Substitutions at the interface of an antibody Fv with ribosomal protein uS17

The target was uS17, an RNA-binding protein of the small ribosomal subunit. The site lay mainly on its β-strands, where exposed hydrophobic side chains sit beside basic ones. All structures and outcomes described here are unverified predictions from a structural model.

Target sequence: MREGKRKNMSNKKVLTGIVVDAKCDKTIKVMVSRMIMHKTYKKIVKKRKNYVVHDEHNQYKCGDVVKIQEHIPISATKRWIVI

Starting Fv: VH: QVQLTESGPGLVAPSQSLSITCTVSGFSLTYYDIHWVRQPPGKGLEWLVVINSGGDKYYNSALKSRLSISKDNSKSQVFLKMNSLQTDDTAMYYCARLDLRDYWGQGTTLTVSS VL: DIELTQSPATLSVTPGDSVSLSCRASQSIEDLLHWYQQKSHESPRLLIKYAKYLMSGIPSRFSGSGSGTDFTLSINSVETEDFGMYFCQQDRSYPFTFGGGTKLEIK

In silico complex, binder last:
Amino acid sequence: MREGKRKNMSNKKVLTGIVVDAKCDKTIKVMVSRMIMHKTYKKIVKKRKNYVVHDEHNQYKCGDVVKIQEHIPISATKRWIVI
Amino acid sequence: QVQLTESGPGLVAPSQSLSITCTVSGFSLTYYDIHWVRQPPGKGLEWLVVINSGGDKYYNSALKSRLSISKDNSKSQVFLKMNSLQTDDTAMYYCARLDLRDYWGQGTTLTVSS
Amino acid sequence: DIELTQSPATLSVTPGDSVSLSCRASQSIEDLLHWYQQKSHESPRLLIKYAKYLMSGIPSRFSGSGSGTDFTLSINSVETEDFGMYFCQQDRSYPFTFGGGTKLEIK
């Protein structure tokens, strides 16, 4: 598990990433990456995705390494919580 | 706590083989990749090889013909072998976890000398 | 393979000076460039991930910028503890590669 994918007891995905933005109230952006095979070029390359994540207590800042878990939508864009 | 510790022979004659072991604790080799990086005295870092959590291996292009890597998940050990050693293989050898956070061993020195 | 070229090879400065270290990639690596510090007789230590994200616990006088092929590590007001080697590293694709390093030394 490269960037922190792990099964939990409820089958909700858990990912590990780095906080890249923490300016909004109770909301952080977390970048998660993994190495994947690019089928056309037969190269292993890094792929990244940013997640909009709920931080209930505003406790995380840029540069923090965090675990995030799938959640029912808190808002239109927030389907993840920090754990 | 996450720890990595290298152990190796220290001194090896030219044309022989290096075998070094990385022993890890605080995490499972089934979830994390282990990298090997070396540093000749007074010089920069050179990435050597990775073995990923699933056992796939990717090598430094210039050294691929001389390197092999394997692991034993149950013993929390990763094994690096380098064949046909020459004096310019003299270096500090590190194993490391290089994901979002970096964790490095303290390194083990290999000297290749007659 | 992706080559990383660091310049200058050596910077001689007085504590309190501000400096910039350069890393150039032979092809675009997006922002997948990371900066490490290495002090004498120590293992390397990650300072900056993804070109610009300062790791927790690293002093705020360090900053990073760039994307694509040109990257800069900046140290605002160098302190005596900052002297040592600085390496850039890419993980855009295997094989991973390091730059040749910049030595930051006291003048």

Numbering runs sequentially along each chain. Binder residues are prefixed VH or VL, and unprefixed residues belong to the target. Initially, CDR-H3 and CDR-L2 covered the area around Ile18, Val20 and Val65, CDR-L3 ran along Ile44 to Lys46, and CDR-L1 met Arg48. Each design was made from, and compared with, the current lead, beginning with this Fv.

1. The binder with VL Tyr53Gly/Tyr94Trp was predicted to bind far less avidly than the starting Fv. VL Tyr53 in CDR-L2 had rested on Val20, while VL Tyr94 in CDR-L3 had contacted Met35 and Ile44, sharing a backbone hydrogen bond with the latter. The variant could not be placed reliably. Removing one ring and enlarging the other may each have spoiled the fit.

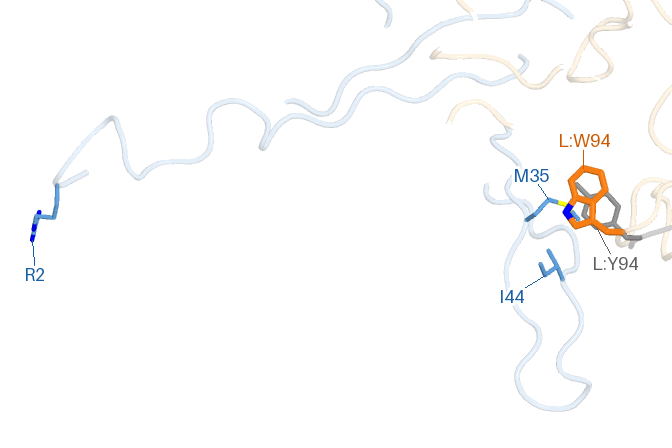
VL Tyr94Trp near Met35 and Ile44, with the old side chain gray, the new one orange and target residues blue. The close-ups each come from a single predicted structure, whose polar contacts are dashed; the discussion ignores those that don't recur across predictions.

2. For VH Leu100Ser/VL Arg92Leu, binding was expected to be stronger, and this design became the current lead. In CDR-H3, the smaller serine kept contact with Gly17 and Val65 but gave up Thr16 and Ile18. VL Leu92 lost the Val45 contact but preserved the backbone hydrogen bond with Lys46. Fewer contacts do not explain a gain, although removing a positive charge near a basic strand may have helped.

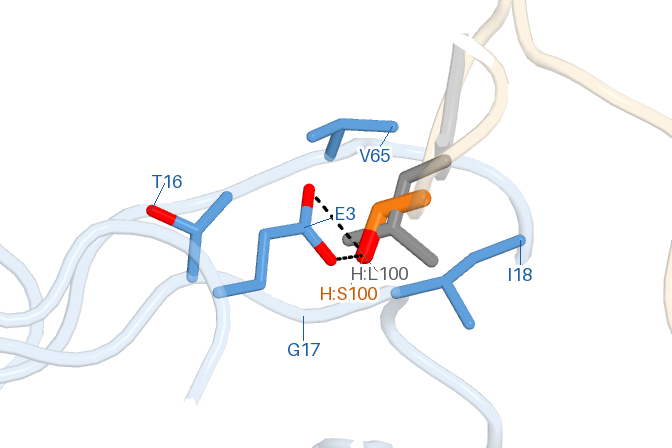
VH Leu100Ser near Thr16, Gly17, Ile18 and Val65.

3. The model estimated that VH Ser100Ala with VL Leu32Trp/Leu92Tyr diminished binding. The alanine retained serine's contacts, VL Trp32 in CDR-L1 added Ser33 and Lys47 to Lys46 and Arg48, and VL Tyr92 reached Val45. However, VL Asp91 lost its packing against Lys46, and VL Phe96 left Met35, suggesting that the new rings displaced their neighbours.

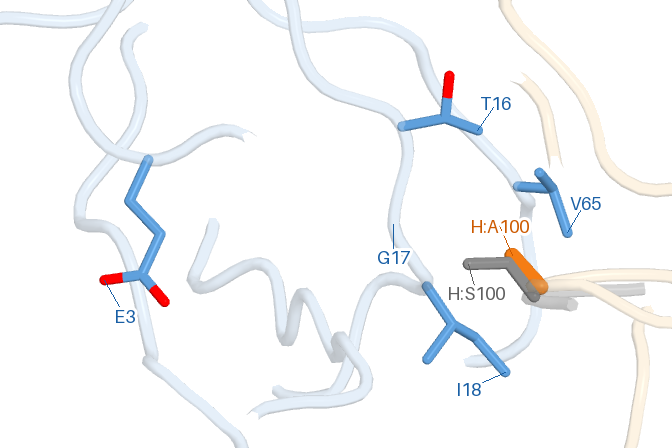
VH Ser100Ala near Gly17 and Val65.

4. In predicted binding, VL Asp91Gln/Tyr94Ile greatly underperformed the current lead. Glutamine replaced the salt bridge to Lys46 with a neutral hydrogen bond. Isoleucine kept both packing and backbone pairing with Ile44 but did not reach Met35, which VH Val50 now touched. The lost charge pair and the lost aromatic cover were both plausible causes.

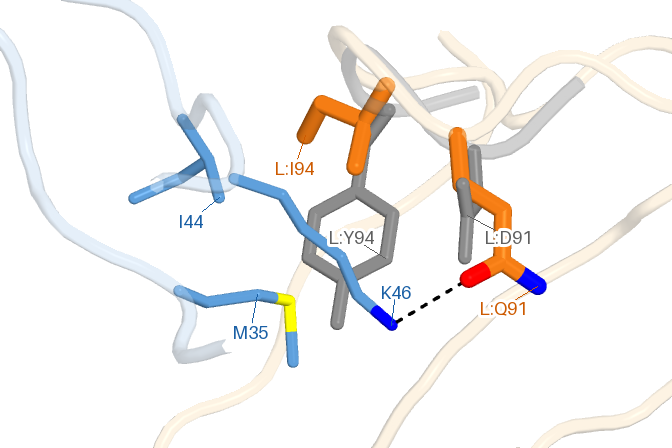
VL Asp91Gln/Tyr94Ile with Met35, Ile44 and Lys46.

5. VH Tyr32His/Asp99Trp seemed to diminish modelled affinity. VH Tyr32 in CDR-H1 had only grazed Thr16 and Lys67, and histidine made no lasting contact. VH Trp99 reached Glu3, whereas the aspartate had no stable partner, but VH Ser100 lost Gly17. The bulky indole may have disturbed CDR-H3.

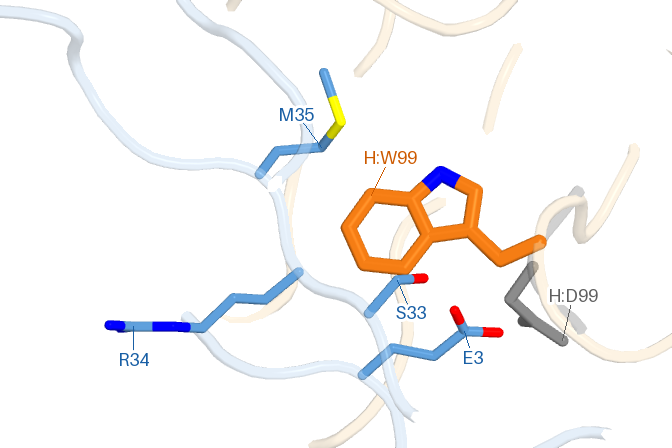
VH Asp99Trp with Glu3, Ser33, Arg34 and Met35.

6. The binder with VL Glu30Val/Asp31Glu/Phe96Asp was predicted to bind far less avidly. VL Glu30 and VL Asp31 had formed salt bridges with Arg48, and VL Phe96 had lain against Met35. No dependable complex emerged. Removing one acid, lengthening the other and placing a charge beside methionine could all have contributed.

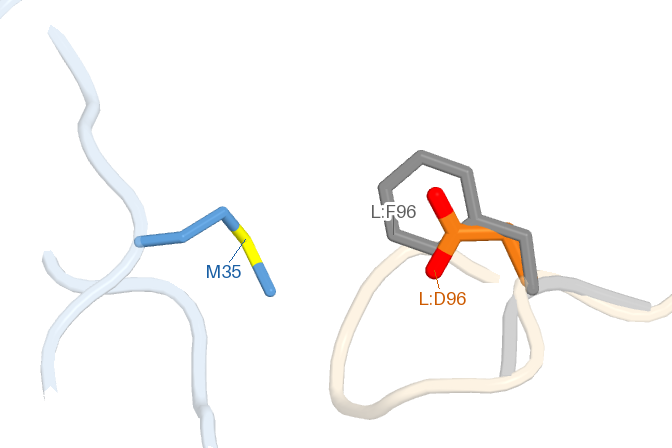
VL Phe96Asp near Met35, overlaid on the earlier design's pose.

7. For VH Ser100Arg with VL Glu30Arg/Met55Ile, binding was expected to be much weaker. The original residues had contacted Gly17 and Val65, Arg48, and Ile18, respectively, and the variant's position was uncertain. Charge reversal opposite Arg48 probably caused repulsion, while arginine may have been too large beside Gly17.

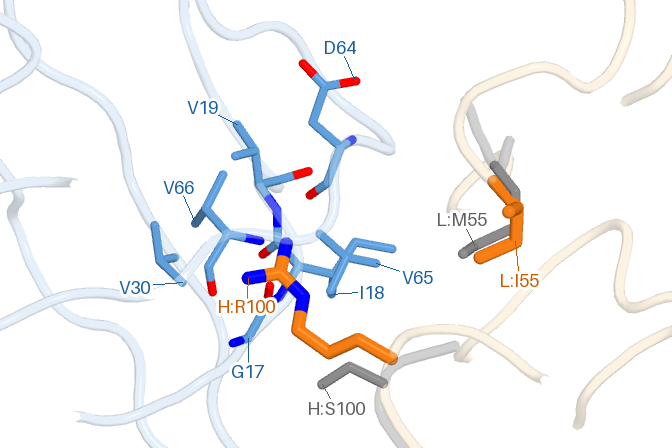
VH Ser100Arg/VL Met55Ile near Gly17, Ile18 and Val65, overlaid on the earlier design's pose.

8. The model estimated that VL Leu32Met/Leu54Gln left binding essentially unchanged, and the current lead was retained. Methionine, similar to leucine in size and hydrophobicity, lay against Lys46 and Arg48 as before. VL position 54 in CDR-L2 merely brushed Cys62 and Gly63 with either side chain.

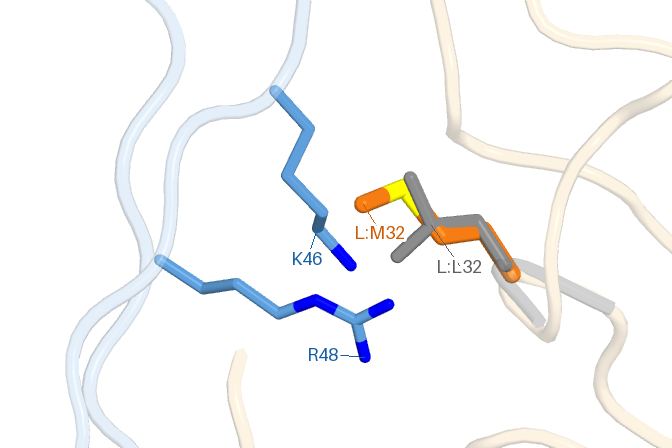
VL Leu32Met with Lys46 and Arg48.

9. In predicted binding, VL Leu32Val/Phe96Tyr outperformed the current lead and replaced it. Valine kept the Lys46 contact but no longer reached Arg48, and VL Tyr96 touched Met35 more lightly than phenylalanine had. Meanwhile, VL Tyr50 gained contact with Lys46. The shorter valine may have made room for that ring, though neither substitution was tested alone.

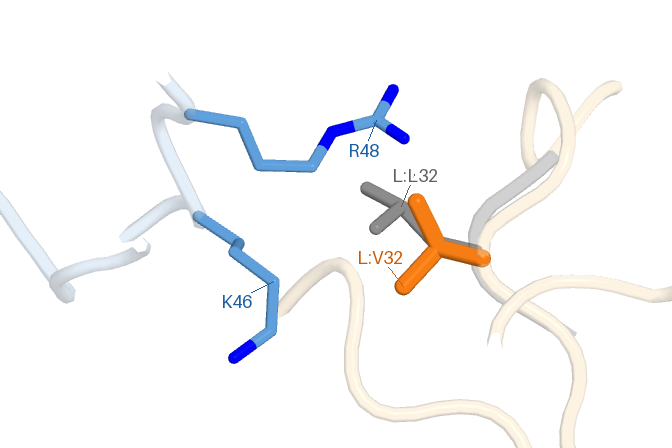
VL Leu32Val with Lys46 and Arg48.

10. VH Tyr58Thr/Ser100Asn with VL Tyr53Ile seemed to enhance modelled affinity, and this design became the current lead. VH Ser100, which in the preceding lead hydrogen-bonded to Glu3, gave way to an asparagine that bonded to the Thr16 backbone and contacted Gly17 as well as Val65. VL Ile53 preserved the Val20 contact, while VH Thr58 in CDR-H2 largely relinquished Ile44. VL Ser56 gained a hydrogen bond to the Gly63 backbone, and VL Tyr50 lost one to Ser33. The new bonds to the target's backbone may have outweighed these losses.

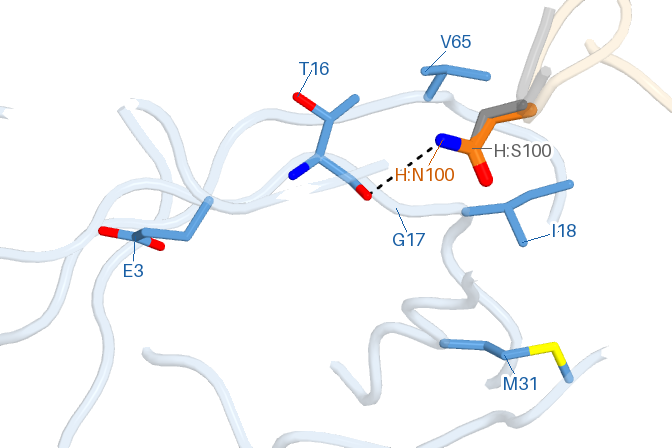
VH Ser100Asn with Glu3, Thr16, Gly17 and Val65.

11. The binder with VL Ile53Phe/Leu92Phe was predicted to bind far less avidly. VL Phe53 added Met31 to its Val20 contact, and VL Phe92 added Tyr41 and Val45. Yet VL Glu30 lost its salt bridge with Arg48, VL Met55 left Ile18, and VL Ser56 lost its bond to Gly63. The rings apparently gained local contact by shifting the wider interface.

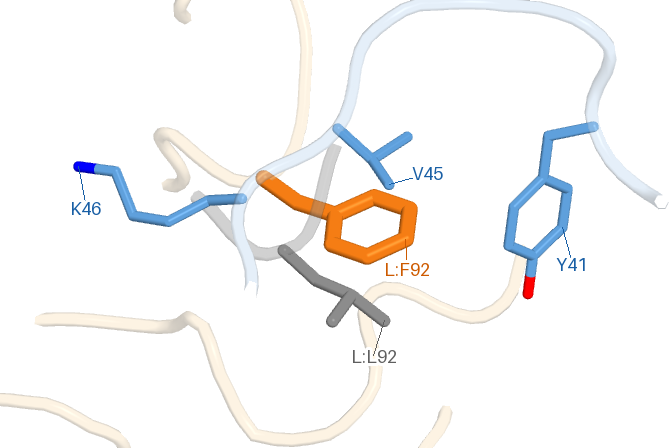
VL Leu92Phe with Tyr41, Val45 and Lys46.

12. For VH Asn100Ala with VL Lys52Glu/Ile53Tyr, binding was expected to be weaker. Alanine stayed against Gly17 and Val65, but its methyl group could not hydrogen-bond to Thr16. VL Glu52, like the lysine, found no stable partner, and VL Tyr53 still met Val20. VL Tyr50 gained contacts with Ile18 and Ser33, but these apparently did not offset the Thr16 bond and the loss of VL Met55 from Ile18 and VL Ser56 from Gly63.

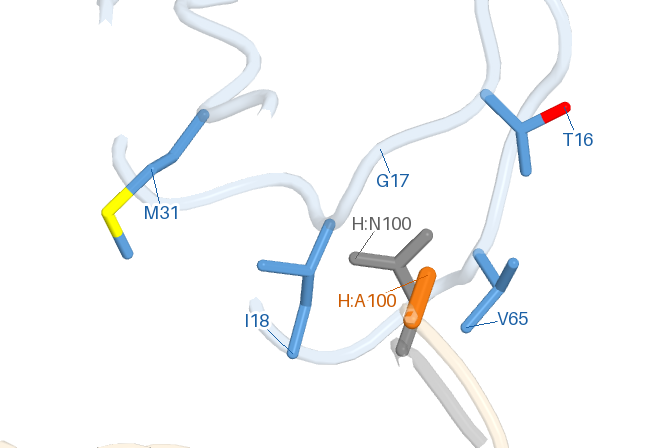
VH Asn100Ala with Thr16, Gly17 and Val65.

13. The model estimated that VH Arg101Glu with VL Leu54Arg/Tyr94Thr diminished binding. VH position 101 still contacted Val65, and VL position 54 remained peripheral. Threonine kept the backbone pairing with Ile44 and added a hydrogen bond there, but lost tyrosine's packing against Met35 and Ile44. Although VL Tyr96 moved onto Met35, VL Ser56 lost its bonds to Gly63 and Asp64. As in design 4, backbone pairing seemed insufficient without the ring.

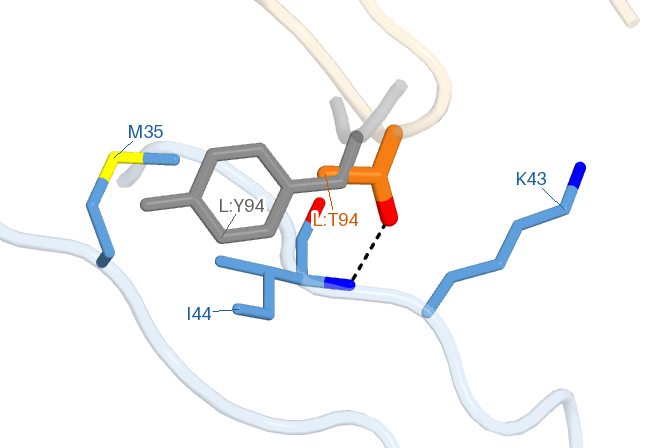
VL Tyr94Thr with Met35, Lys43 and Ile44.

14. In predicted binding, VH Tyr32Leu/Asn100Met with VL Val32Gln fell far short of the current lead. VH position 32 remained clear of the target. Methionine exchanged the Thr16 hydrogen bond for added contact with Ile18, Val32 and Ser33. VL Gln32 only skimmed Lys46, which valine had pressed against, and the contacts of VL Tyr50 with Lys46 and VL Glu30 with Arg48 disappeared. Broader hydrophobic contact apparently could not compensate.

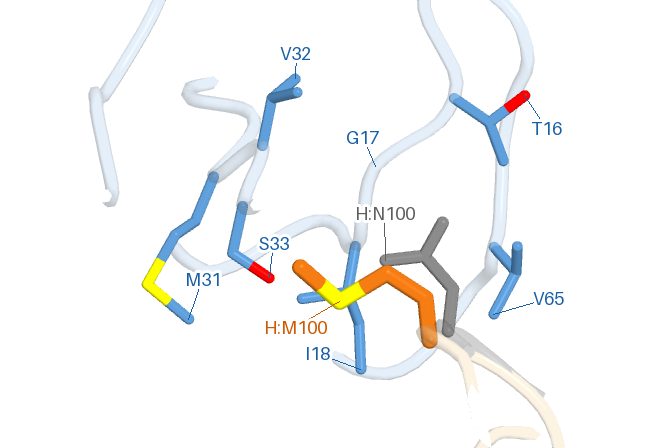
VH Asn100Met with Thr16, Gly17, Ile18, Val32, Ser33 and Val65.

15. VL Leu92Tyr/Ser93Asp seemed to reduce modelled affinity sharply. The backbone bond from VL position 92 to Lys46 and the contact of VL position 93 with Val45 both vanished, while CDR-H2 picked up Ile44 and Met37, suggesting a shifted pose. Since VL Tyr92 had kept that bond in design 3, a carboxylate beside hydrophobic Val45 was the likelier, though unproven, cause.

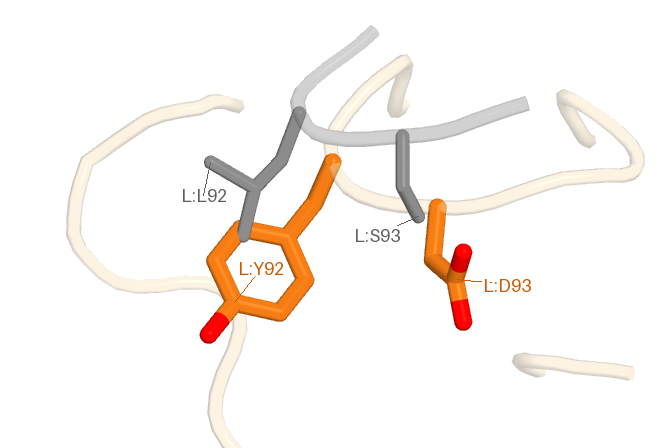
VL Leu92Tyr/Ser93Asp, with the old binder overlaid on the new pose and no target residue near enough to draw.

16. The binder with VH Asn100Ala and VL Glu30Ile/Ser93Asp was predicted to bind far less avidly. It could not be positioned with any certainty. The substitutions removed the side chains that had bonded to Thr16 and Arg48 and again put an acid where serine had met Val45, so no single cause could be assigned.

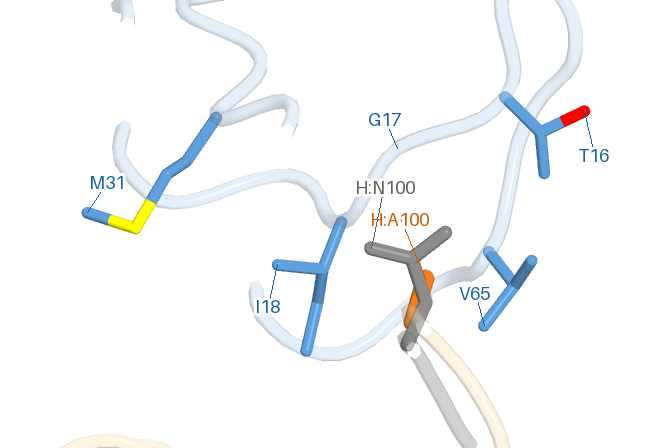
VH Asn100Ala near Thr16, Gly17 and Val65, overlaid on the earlier design's pose.

17. For VL Leu54Tyr/Ser56His, binding was expected to be on par with the current lead, which was kept. Tyrosine, like leucine, only brushed Cys62 and Gly63. Histidine abandoned serine's hydrogen bonds to Gly63 and Asp64, and VL Met55 left Ile18. These contacts therefore appeared dispensable, and their loss was probably not the main problem in designs 11 to 13.

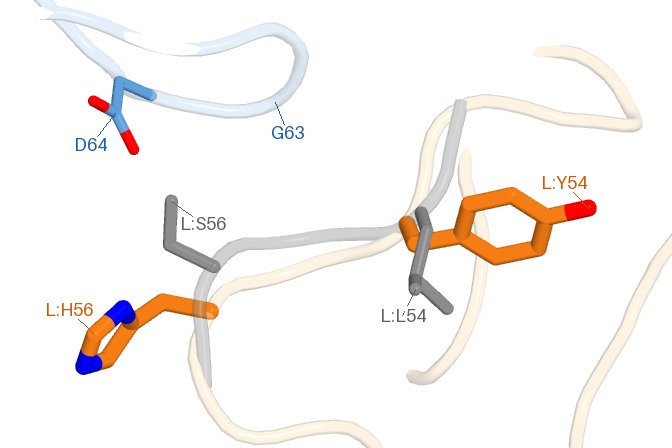
VL Leu54Tyr/Ser56His with Gly63 and Asp64.

18. The model estimated that VH Asn100Ser/VL Ile53Thr diminished binding. The shorter serine kept Gly17 and Val65 but lacked the Thr16 hydrogen bond. The more polar threonine contacted Ile18 instead of Val20. Either loss could have accounted for the decline.

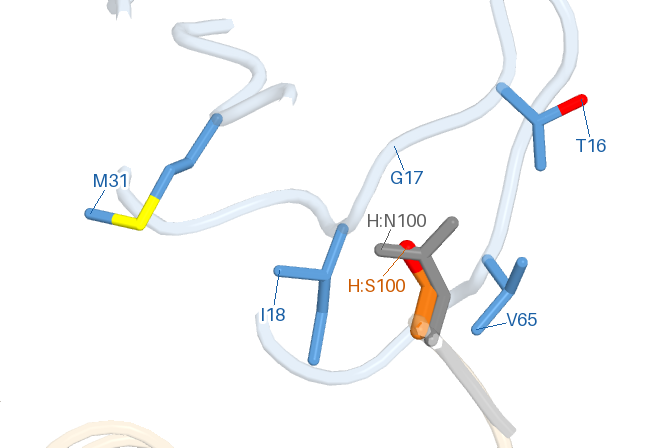
VH Asn100Ser with Thr16, Gly17 and Val65.

Design 10 was the best overall, with a confidently modelled interface and predicted binding far stronger than that of the starting Fv. It carried VH Tyr58Thr/Leu100Asn and VL Leu32Val/Tyr53Ile/Arg92Leu/Phe96Tyr.

Final Fv: VH: QVQLTESGPGLVAPSQSLSITCTVSGFSLTYYDIHWVRQPPGKGLEWLVVINSGGDKTYNSALKSRLSISKDNSKSQVFLKMNSLQTDDTAMYYCARLDNRDYWGQGTTLTVSS VL: DIELTQSPATLSVTPGDSVSLSCRASQSIEDVLHWYQQKSHESPRLLIKYAKILMSGIPSRFSGSGSGTDFTLSINSVETEDFGMYFCQQDLSYPYTFGGGTKLEIK

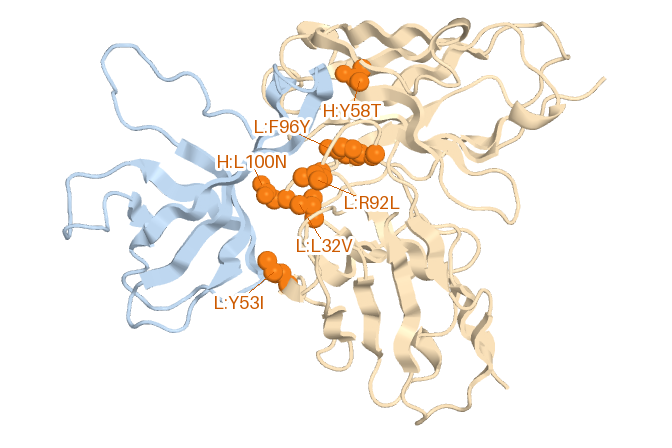
The final complex, with the target pale blue, the binder pale orange and side chains differing from the start shown as orange spheres.

Because substitutions were always combined, individual preferences remain inferences. The predictions favored acids at VL positions 30, 31 and 91 to pair with Arg48 and Lys46, with a compact valine at VL position 32 and VL Tyr50 against Lys46. Along Ile44 to Lys46, they favored backbone pairing by CDR-L3, with leucine at VL position 92, a small neutral serine at 93 and tyrosine at 94 covering Met35 and Ile44. On the other side of the site, they favored isoleucine at VL position 53 against Val20 and asparagine at VH position 100, which could reach the Thr16 backbone while lying against Gly17 and Val65. VL positions 54 and 56 appeared tolerant.

The predictions disfavored designs that removed the acids facing Lys46 or Arg48, replaced VL Tyr94, introduced aspartate at VL position 93 or 96, added aromatic bulk at VL position 32 or 92, or placed a long side chain at VH position 100. Overall, they favored complementary charges and a close fit to the target's strands over simply adding contact.